The target is a heavy metal transport/detoxification protein from Thermincola, possibly a single domain of it.

Target sequence: MCECCANHAKKHEDHIHVQGVNCGHCVNAIEKALADMPGINGLEHLAEANQLKISFDARLVDVAKLTEIITGLGYNVA

The site spans a helical surface (V27, N28, E31, K32, A35), loop residue I40 and the strand from N41 to H45, along with nearby K10, K11, E13, H15, K53 and S55.

The binder is a nanobody, with this starting sequence: QVQLVESGGGLVQAGGSLRLSCAASGRTDSINSMGWFRQAPGKEREFVAAISWSSGITYYADSVKGRFTISRDNAKNTVYLQMNSLKPEDTAVYYCAALPKNRILSRTDEYYDYWGQGTQVTVSS

Modelled complex:
């Protein structure tokens, strides 16, 4: 039934954590790389952990592709 | 404590333009990106545009790209939404919202901690 698939109960939201994010320039570079990617729902700097939490719709975002973008910028994904 | 006050809403003919403003006051050093959401009658509130406070990077919903422009005036803690080529489907209450300092971007209203009262925009055909 298409109607049951349309409920907003959702959410295929998932998260990854980018390591070594300890400055504003690091955050800006990642922000710019992801600015036009569909399915990215949020970016949150966890400053205490030096991490950037990336929230995304798992139905729209290929995690392997997302990880490749992040590692291509020089960061590790946990 | 952060307060957001919208202004600039109103009635406009299709094809026309409006400029919305949102002034932030209070503990403005505790917020980051600011943006706009809108809610039409009978619909869910949807993302319109946002601007990162630190980087100046702008974000838009697909439905408004090329027609709306978000900008900021850091000296006044104010963001603007210039709405051009308005269509009847742009009719909605427009809300200003702000992210807390640790959140850089969100297209999801649940992440925004600070909200204005909303301003009505009505586009007649």
């Amino acid at each position: 039934m298409c109607e049951c698939c349309a409920n907003h109960a959702k959410k295929h939201e998932d998260h990854i954590h980018v390591q070594g994010v300890n400055c504003g320039h690091c955050v800006n570079a990642i922000e710019k790389a992801l600015a036009d990617m569909p399915g990215i729902n949020g970016l949150e700097h966890l400053a205490e952990a030096n991490q950037l939490k990336i929230s995304f719709d798992a139905r729209l975002v290929d995690v392997a592709k997302l990880t490749e973008i992040i590692t291509g910028l020089g960061y590790n994904v946990a | 404590q952060v307060q957001l006050v919208e202004s600039g809403g109103g009635l406009v003919q299709a094809g026309g333009s409006l400029r919305l403003s949102c002034a932030a006051s209070g503990r403005t050093d505790s917020i980051n990106s600011m943006g706009w959401f809108r809610q039409a009658p009978g619909k869910e509130r949807e993302f319109v545009a946002a601007i990162s406070w630190s980087s100046g990077i702008t974000y838009y919903a697909d439905s408004v790209k090329g027609r709306f422009t978000i900008s900021r005036d850091n000296a006044k803690n104010t963001v603007y939404l210039q709405m051009n080529s308005l269509k009847p489907e742009d009719t909605a209450v427009y809300y200003c919202a702000a992210l807390p300092k640790n959140r850089i971007l969100s297209r999801t209203d649940e992440y925004y901690d600070y909200w204005g009262q909303g301003t009505q925009v009505t586009v007649s055909s």

Numbering is sequential along each chain, not by an antibody scheme. Initially, CDR2 meets the target helix while CDR3 pairs with the strand through backbone hydrogen bonds. All structures and binding effects here are computed, and none has been checked by experiment. Each variant is compared with its parent, the best design so far.

## Variant 1: S52N

Binder S52, in CDR2, only grazes target E31. With S52N, predicted affinity is about unchanged, and the parent stays. Asparagine hydrogen-bonds to and rests against E31, but binder S55 loses its bond there, so the changes may cancel.

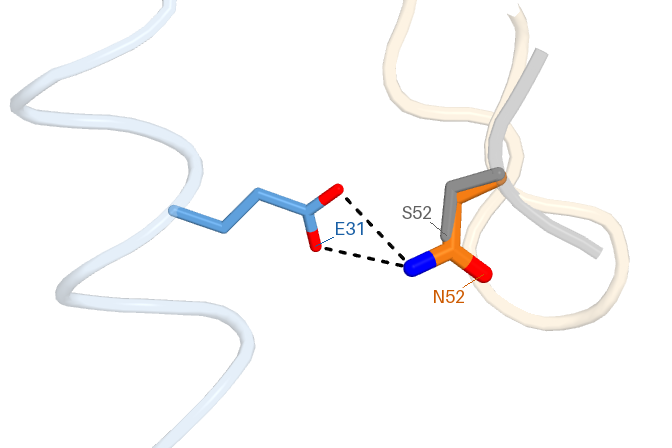
S52N beside target E31, with the old side chain gray, the new one orange and the target blue. The close-ups each come from a single predicted structure, whose polar contacts are dashed; the text counts only contacts that most of the models share.

## Variant 2: W53L

W53L replaces a CDR2 tryptophan that has no consistent target contact. The variant ranks lower and has no reliable binding pose. Contacts do not explain this; tryptophan may support the loop's shape.

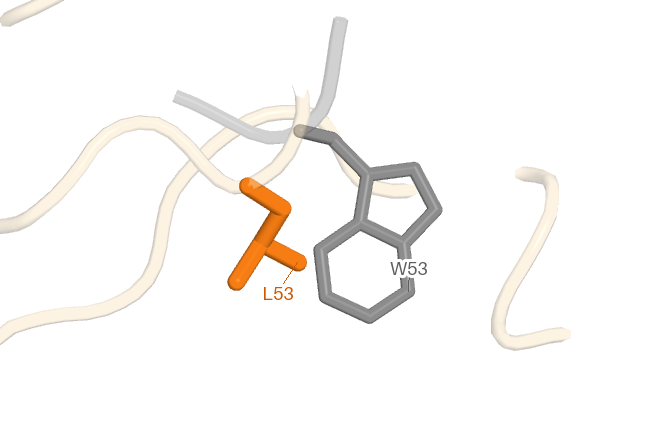
W53L, with no target residue near enough to draw.

## Variant 3: I57L

Binder I57, in CDR2, lies against target E31, K32 and A35. The predicted effect of I57L is positive, and it becomes the parent. Leucine retains only E31 and K32, and binder I104 also sheds some packing. The contacts offer no explanation, though leucine's shape may suit the helix better.

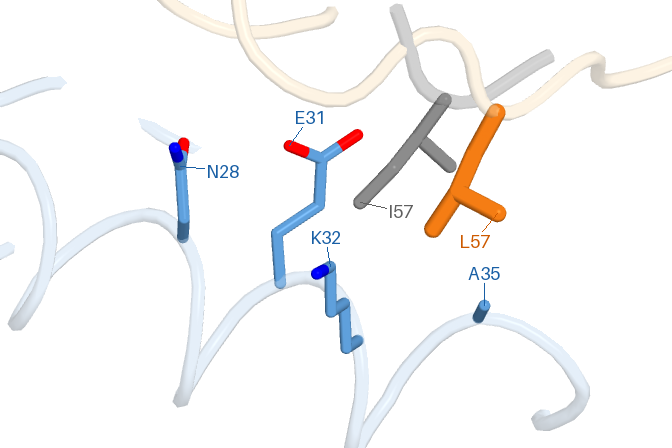
I57L with target N28, E31, K32 and A35.

## Variant 4: S52R

In this parent, binder S52 hydrogen-bonds to target E31. S52R brings a large predicted loss, and no dependable pose emerges. Although its charge complements glutamate, arginine is probably too long for this space.

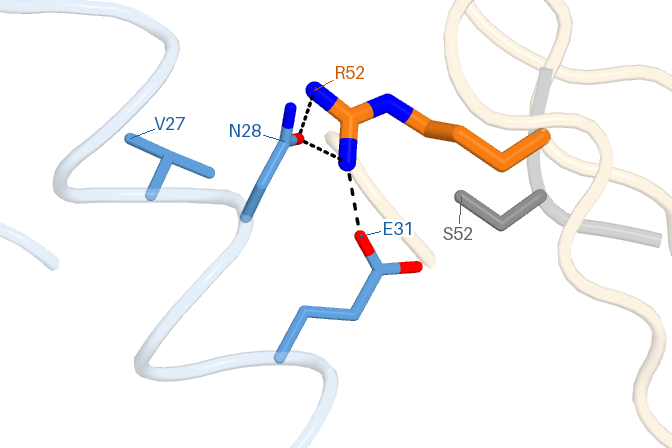
S52R with target V27, N28 and E31.

## Variant 5: Y59L

Y59L removes a CDR2 tyrosine that hydrogen-bonds to target E31 and touches A35. Predicted affinity falls sharply. The binder cannot be placed with confidence, plausibly because leucine lacks both the hydroxyl and the ring that positions it.

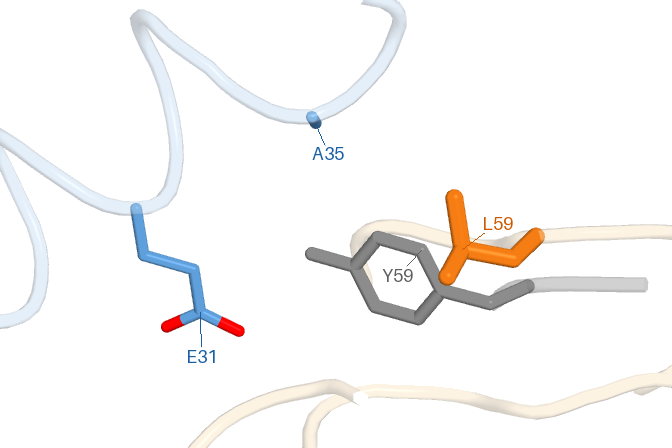
Y59L with target E31 and A35.

## Variant 6: I104G

Binder I104, in CDR3, nestles against target V27 and L43 and pairs with the L43 backbone. I104G ranks far lower, with no convincing pose. Glycine likely leaves this hydrophobic patch uncovered and loosens the paired backbone.

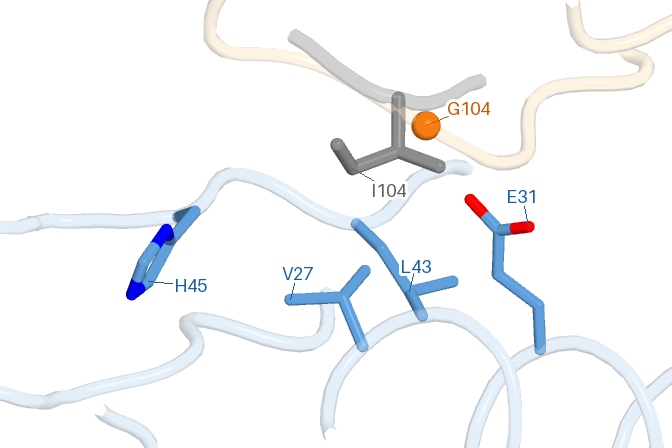
I104G with target V27, E31, L43 and H45.

## Variant 7: L105Y

Binder L105, in CDR3, also shares a backbone hydrogen bond with target L43. L105Y gives a predicted gain and is carried forward. That bond persists, while binder R107 loses one to the target I40 backbone. These changes do not account for the gain; the larger ring may cover more surface.

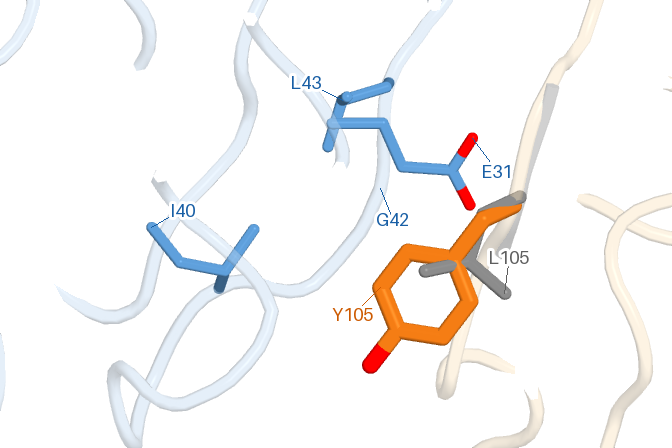
L105Y with target E31, I40, G42 and L43.

## Variant 8: S52N

S52N now enters the I57L+L105Y parent, where serine hydrogen-bonds to target E31. The predicted effect is neutral, so serine stays. Asparagine keeps the bond and adds packing on E31, as does binder I104, apparently without net benefit.

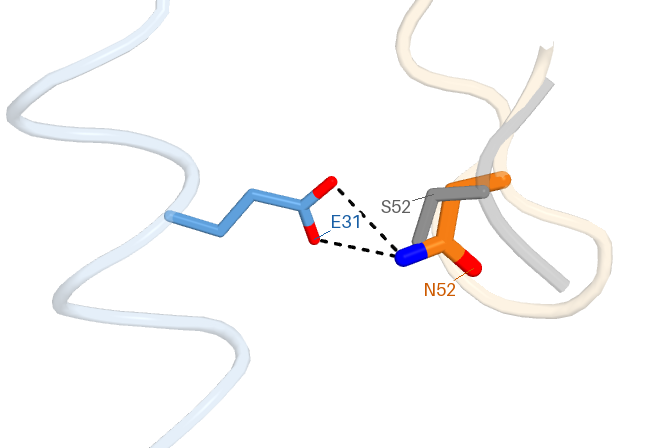
S52N with target E31.

## Variant 9: L57N

L57N swaps out the leucine resting on target E31 and K32. The predicted effect is strongly negative, and the pose becomes uncertain. A polar amide is probably a poor partner for the hydrocarbon portions of those side chains.

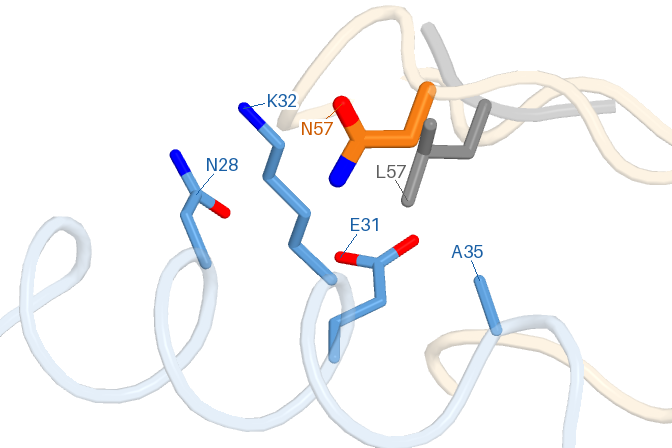
L57N with target N28, E31, K32 and A35.

## Variant 10: S55R

Binder S55, in CDR2, touches target N28 and hydrogen-bonds to E31. With S55R, predicted affinity falls steeply. No reliable complex emerges, suggesting that arginine crowds the helix where a small hydroxyl fits.

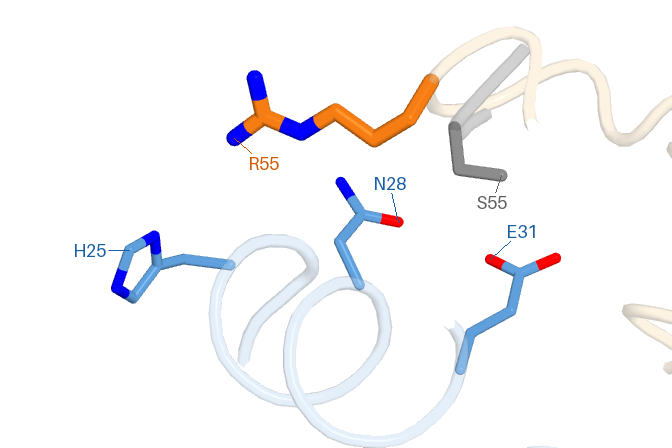
S55R with target H25, N28 and E31.

## Variant 11: N102G

Binder N102, in CDR3, contacts and hydrogen-bonds to target E44 and pairs with the H45 backbone. N102G ranks higher and becomes the parent. Glycine gives up E44 but keeps the backbone bond, and binder Y105 now meets target L43. Added flexibility may let the loop settle better along the strand.

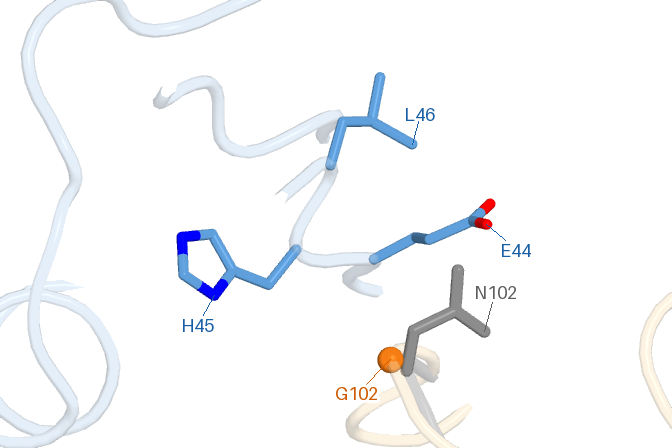
N102G with target E44, H45 and L46.

## Variant 12: S52N

With N102G in place, S52N again replaces the serine bonded to target E31. The result is a predicted loss. Asparagine holds E31, but binder S54 loses its hydrogen bonds to target N28, and binder R103 its salt bridge to target E44. The extra bulk may shift both loops.

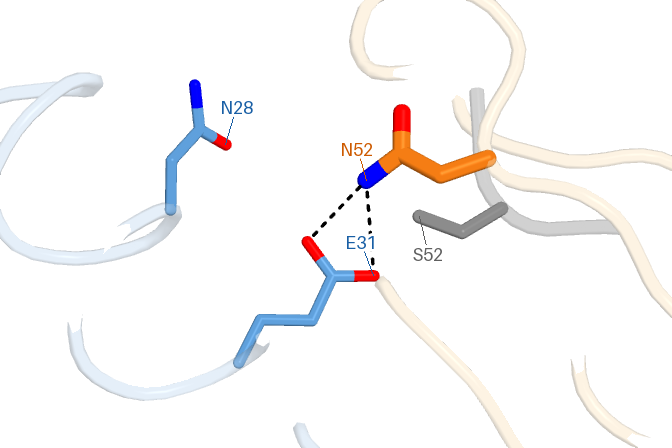
S52N with target N28 and E31.

## Variant 13: L57V

L57V shortens the side chain lying on target E31 and K32. Predicted affinity falls. Valine touches both, but the binder S54 backbone loses its bond to target N28. A shorter, beta-branched residue may seat CDR2 less well.

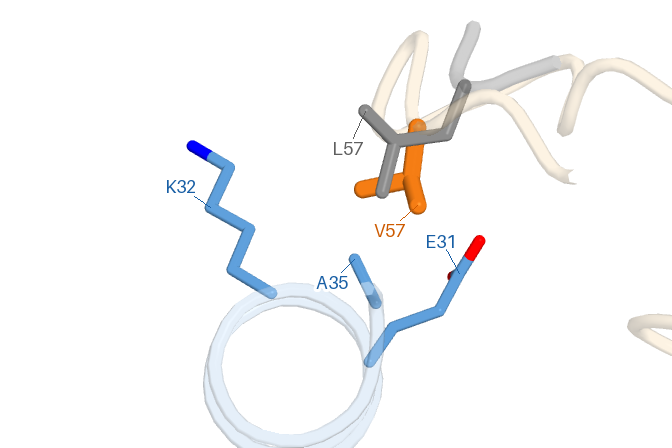
L57V with target E31, K32 and A35.

## Variant 14: I104K

I104K puts lysine where isoleucine covers target V27 and L43. The predicted loss is large, with no trustworthy pose. Burying a charge against these nonpolar residues is probably costly; together with the glycine result, this suggests a need for hydrophobic bulk.

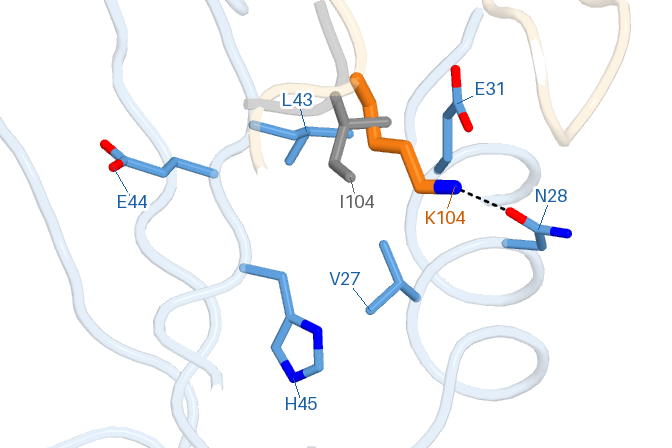
I104K with target V27, N28, E31, L43, E44 and H45.

## Variant 15: Y59R

Binder Y59 here both hydrogen-bonds to and leans on target E31. Y59R ranks lower. Arginine only skims target E31, A35 and L43 and forms no salt bridge. Like leucine, it seems unable to reproduce tyrosine's placement of a hydrogen-bond donor.

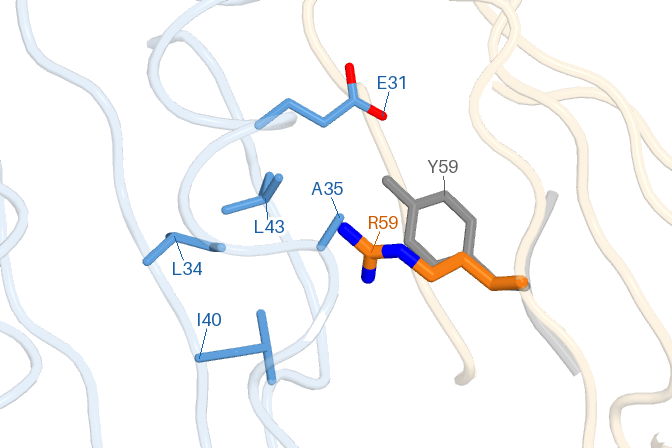
Y59R with target E31, L34, A35, I40 and L43.

## Variant 16: T108N

Binder T108, in CDR3, makes only marginal contact with target E13 and N41. Predicted affinity rises with T108N, which is kept. Asparagine lies against target K11 and hydrogen-bonds to E13, so its longer reach likely extends the interface.

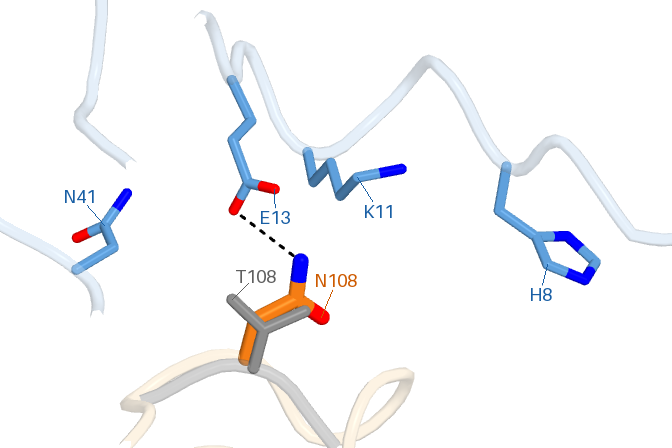
T108N with target H8, K11, E13 and N41.

## Variant 17: L57V

L57V is applied to the parent carrying T108N, where leucine still contacts target E31 and K32. The predicted effect is negative. Valine preserves those contacts, but binder N108 and Y111 lose their bonds to target E13, and binder R103 its salt bridge to target E44. A small CDR2 change may thus displace CDR3.

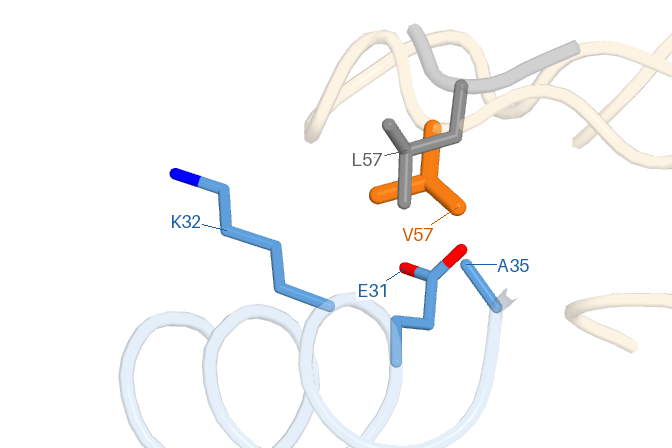
L57V with target E31, K32 and A35.

## Variant 18: S52N

In the same parent, S52N replaces serine's hydroxyl, bonded to target E31, with an amide. The variant ranks lower. The E31 bond survives and binder I104 packs more widely, but binder N108 and Y111 lose their bonds to target E13, and binder Y105 leaves target L43. Asparagine seems tolerable in earlier parents but disruptive to this arrangement.

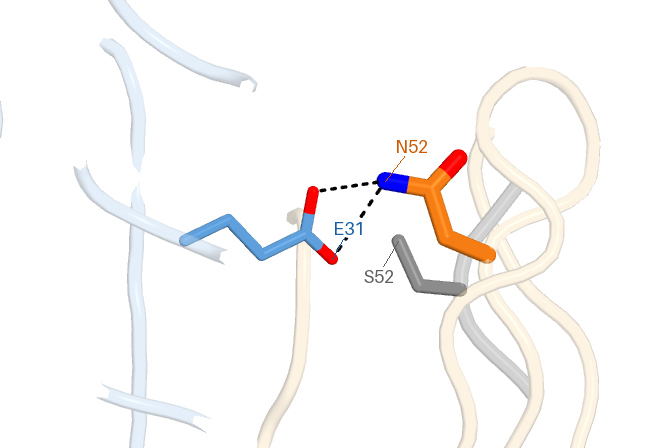
S52N with target E31.

## Resulting design

The best design is I57L+N102G+L105Y+T108N. It ranks far higher than the start, and its predicted interface is moderately confident.

Final sequence: QVQLVESGGGLVQAGGSLRLSCAASGRTDSINSMGWFRQAPGKEREFVAAISWSSGLTYYADSVKGRFTISRDNAKNTVYLQMNSLKPEDTAVYYCAALPKGRIYSRNDEYYDYWGQGTQVTVSS

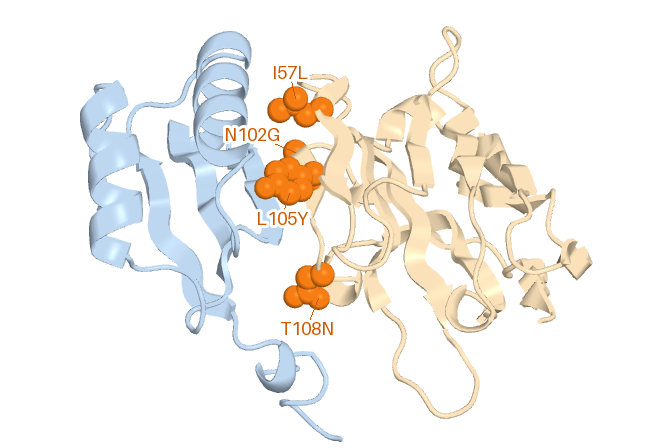
The final complex, with the target pale blue, the binder pale orange and side chains that differ from the start as orange spheres.

## What the target favors

On the helix, the predictions favor surrounding target E31 with hydroxyls from binder S52, S55 and Y59, while binder S54 bonds to target N28. At binder position 57, leucine suits target E31 and K32 better than isoleucine, valine or asparagine. Binder W53 is preferred to leucine despite lacking steady contact.

Along the strand, they favor backbone pairing from binder G102, I104, Y105 and R107 to target H45, L43 and N41. Binder position 102 does better with glycine, 104 needs a hydrophobic side chain over target V27 and L43, and 105 prefers tyrosine, which ultimately touches target E31 and N41 through L43. Polar contacts complete the interface, with binder R103 reaching target E44, and binder N108 and Y111 reaching target E13.

The predictions argue against arginine at binder positions 52, 55 and 59 despite the nearby acid, and against leucine at 59 or glycine or lysine at 104. They also disfavor extra local contact, as with S52N, when it comes at the cost of hydrogen bonds elsewhere.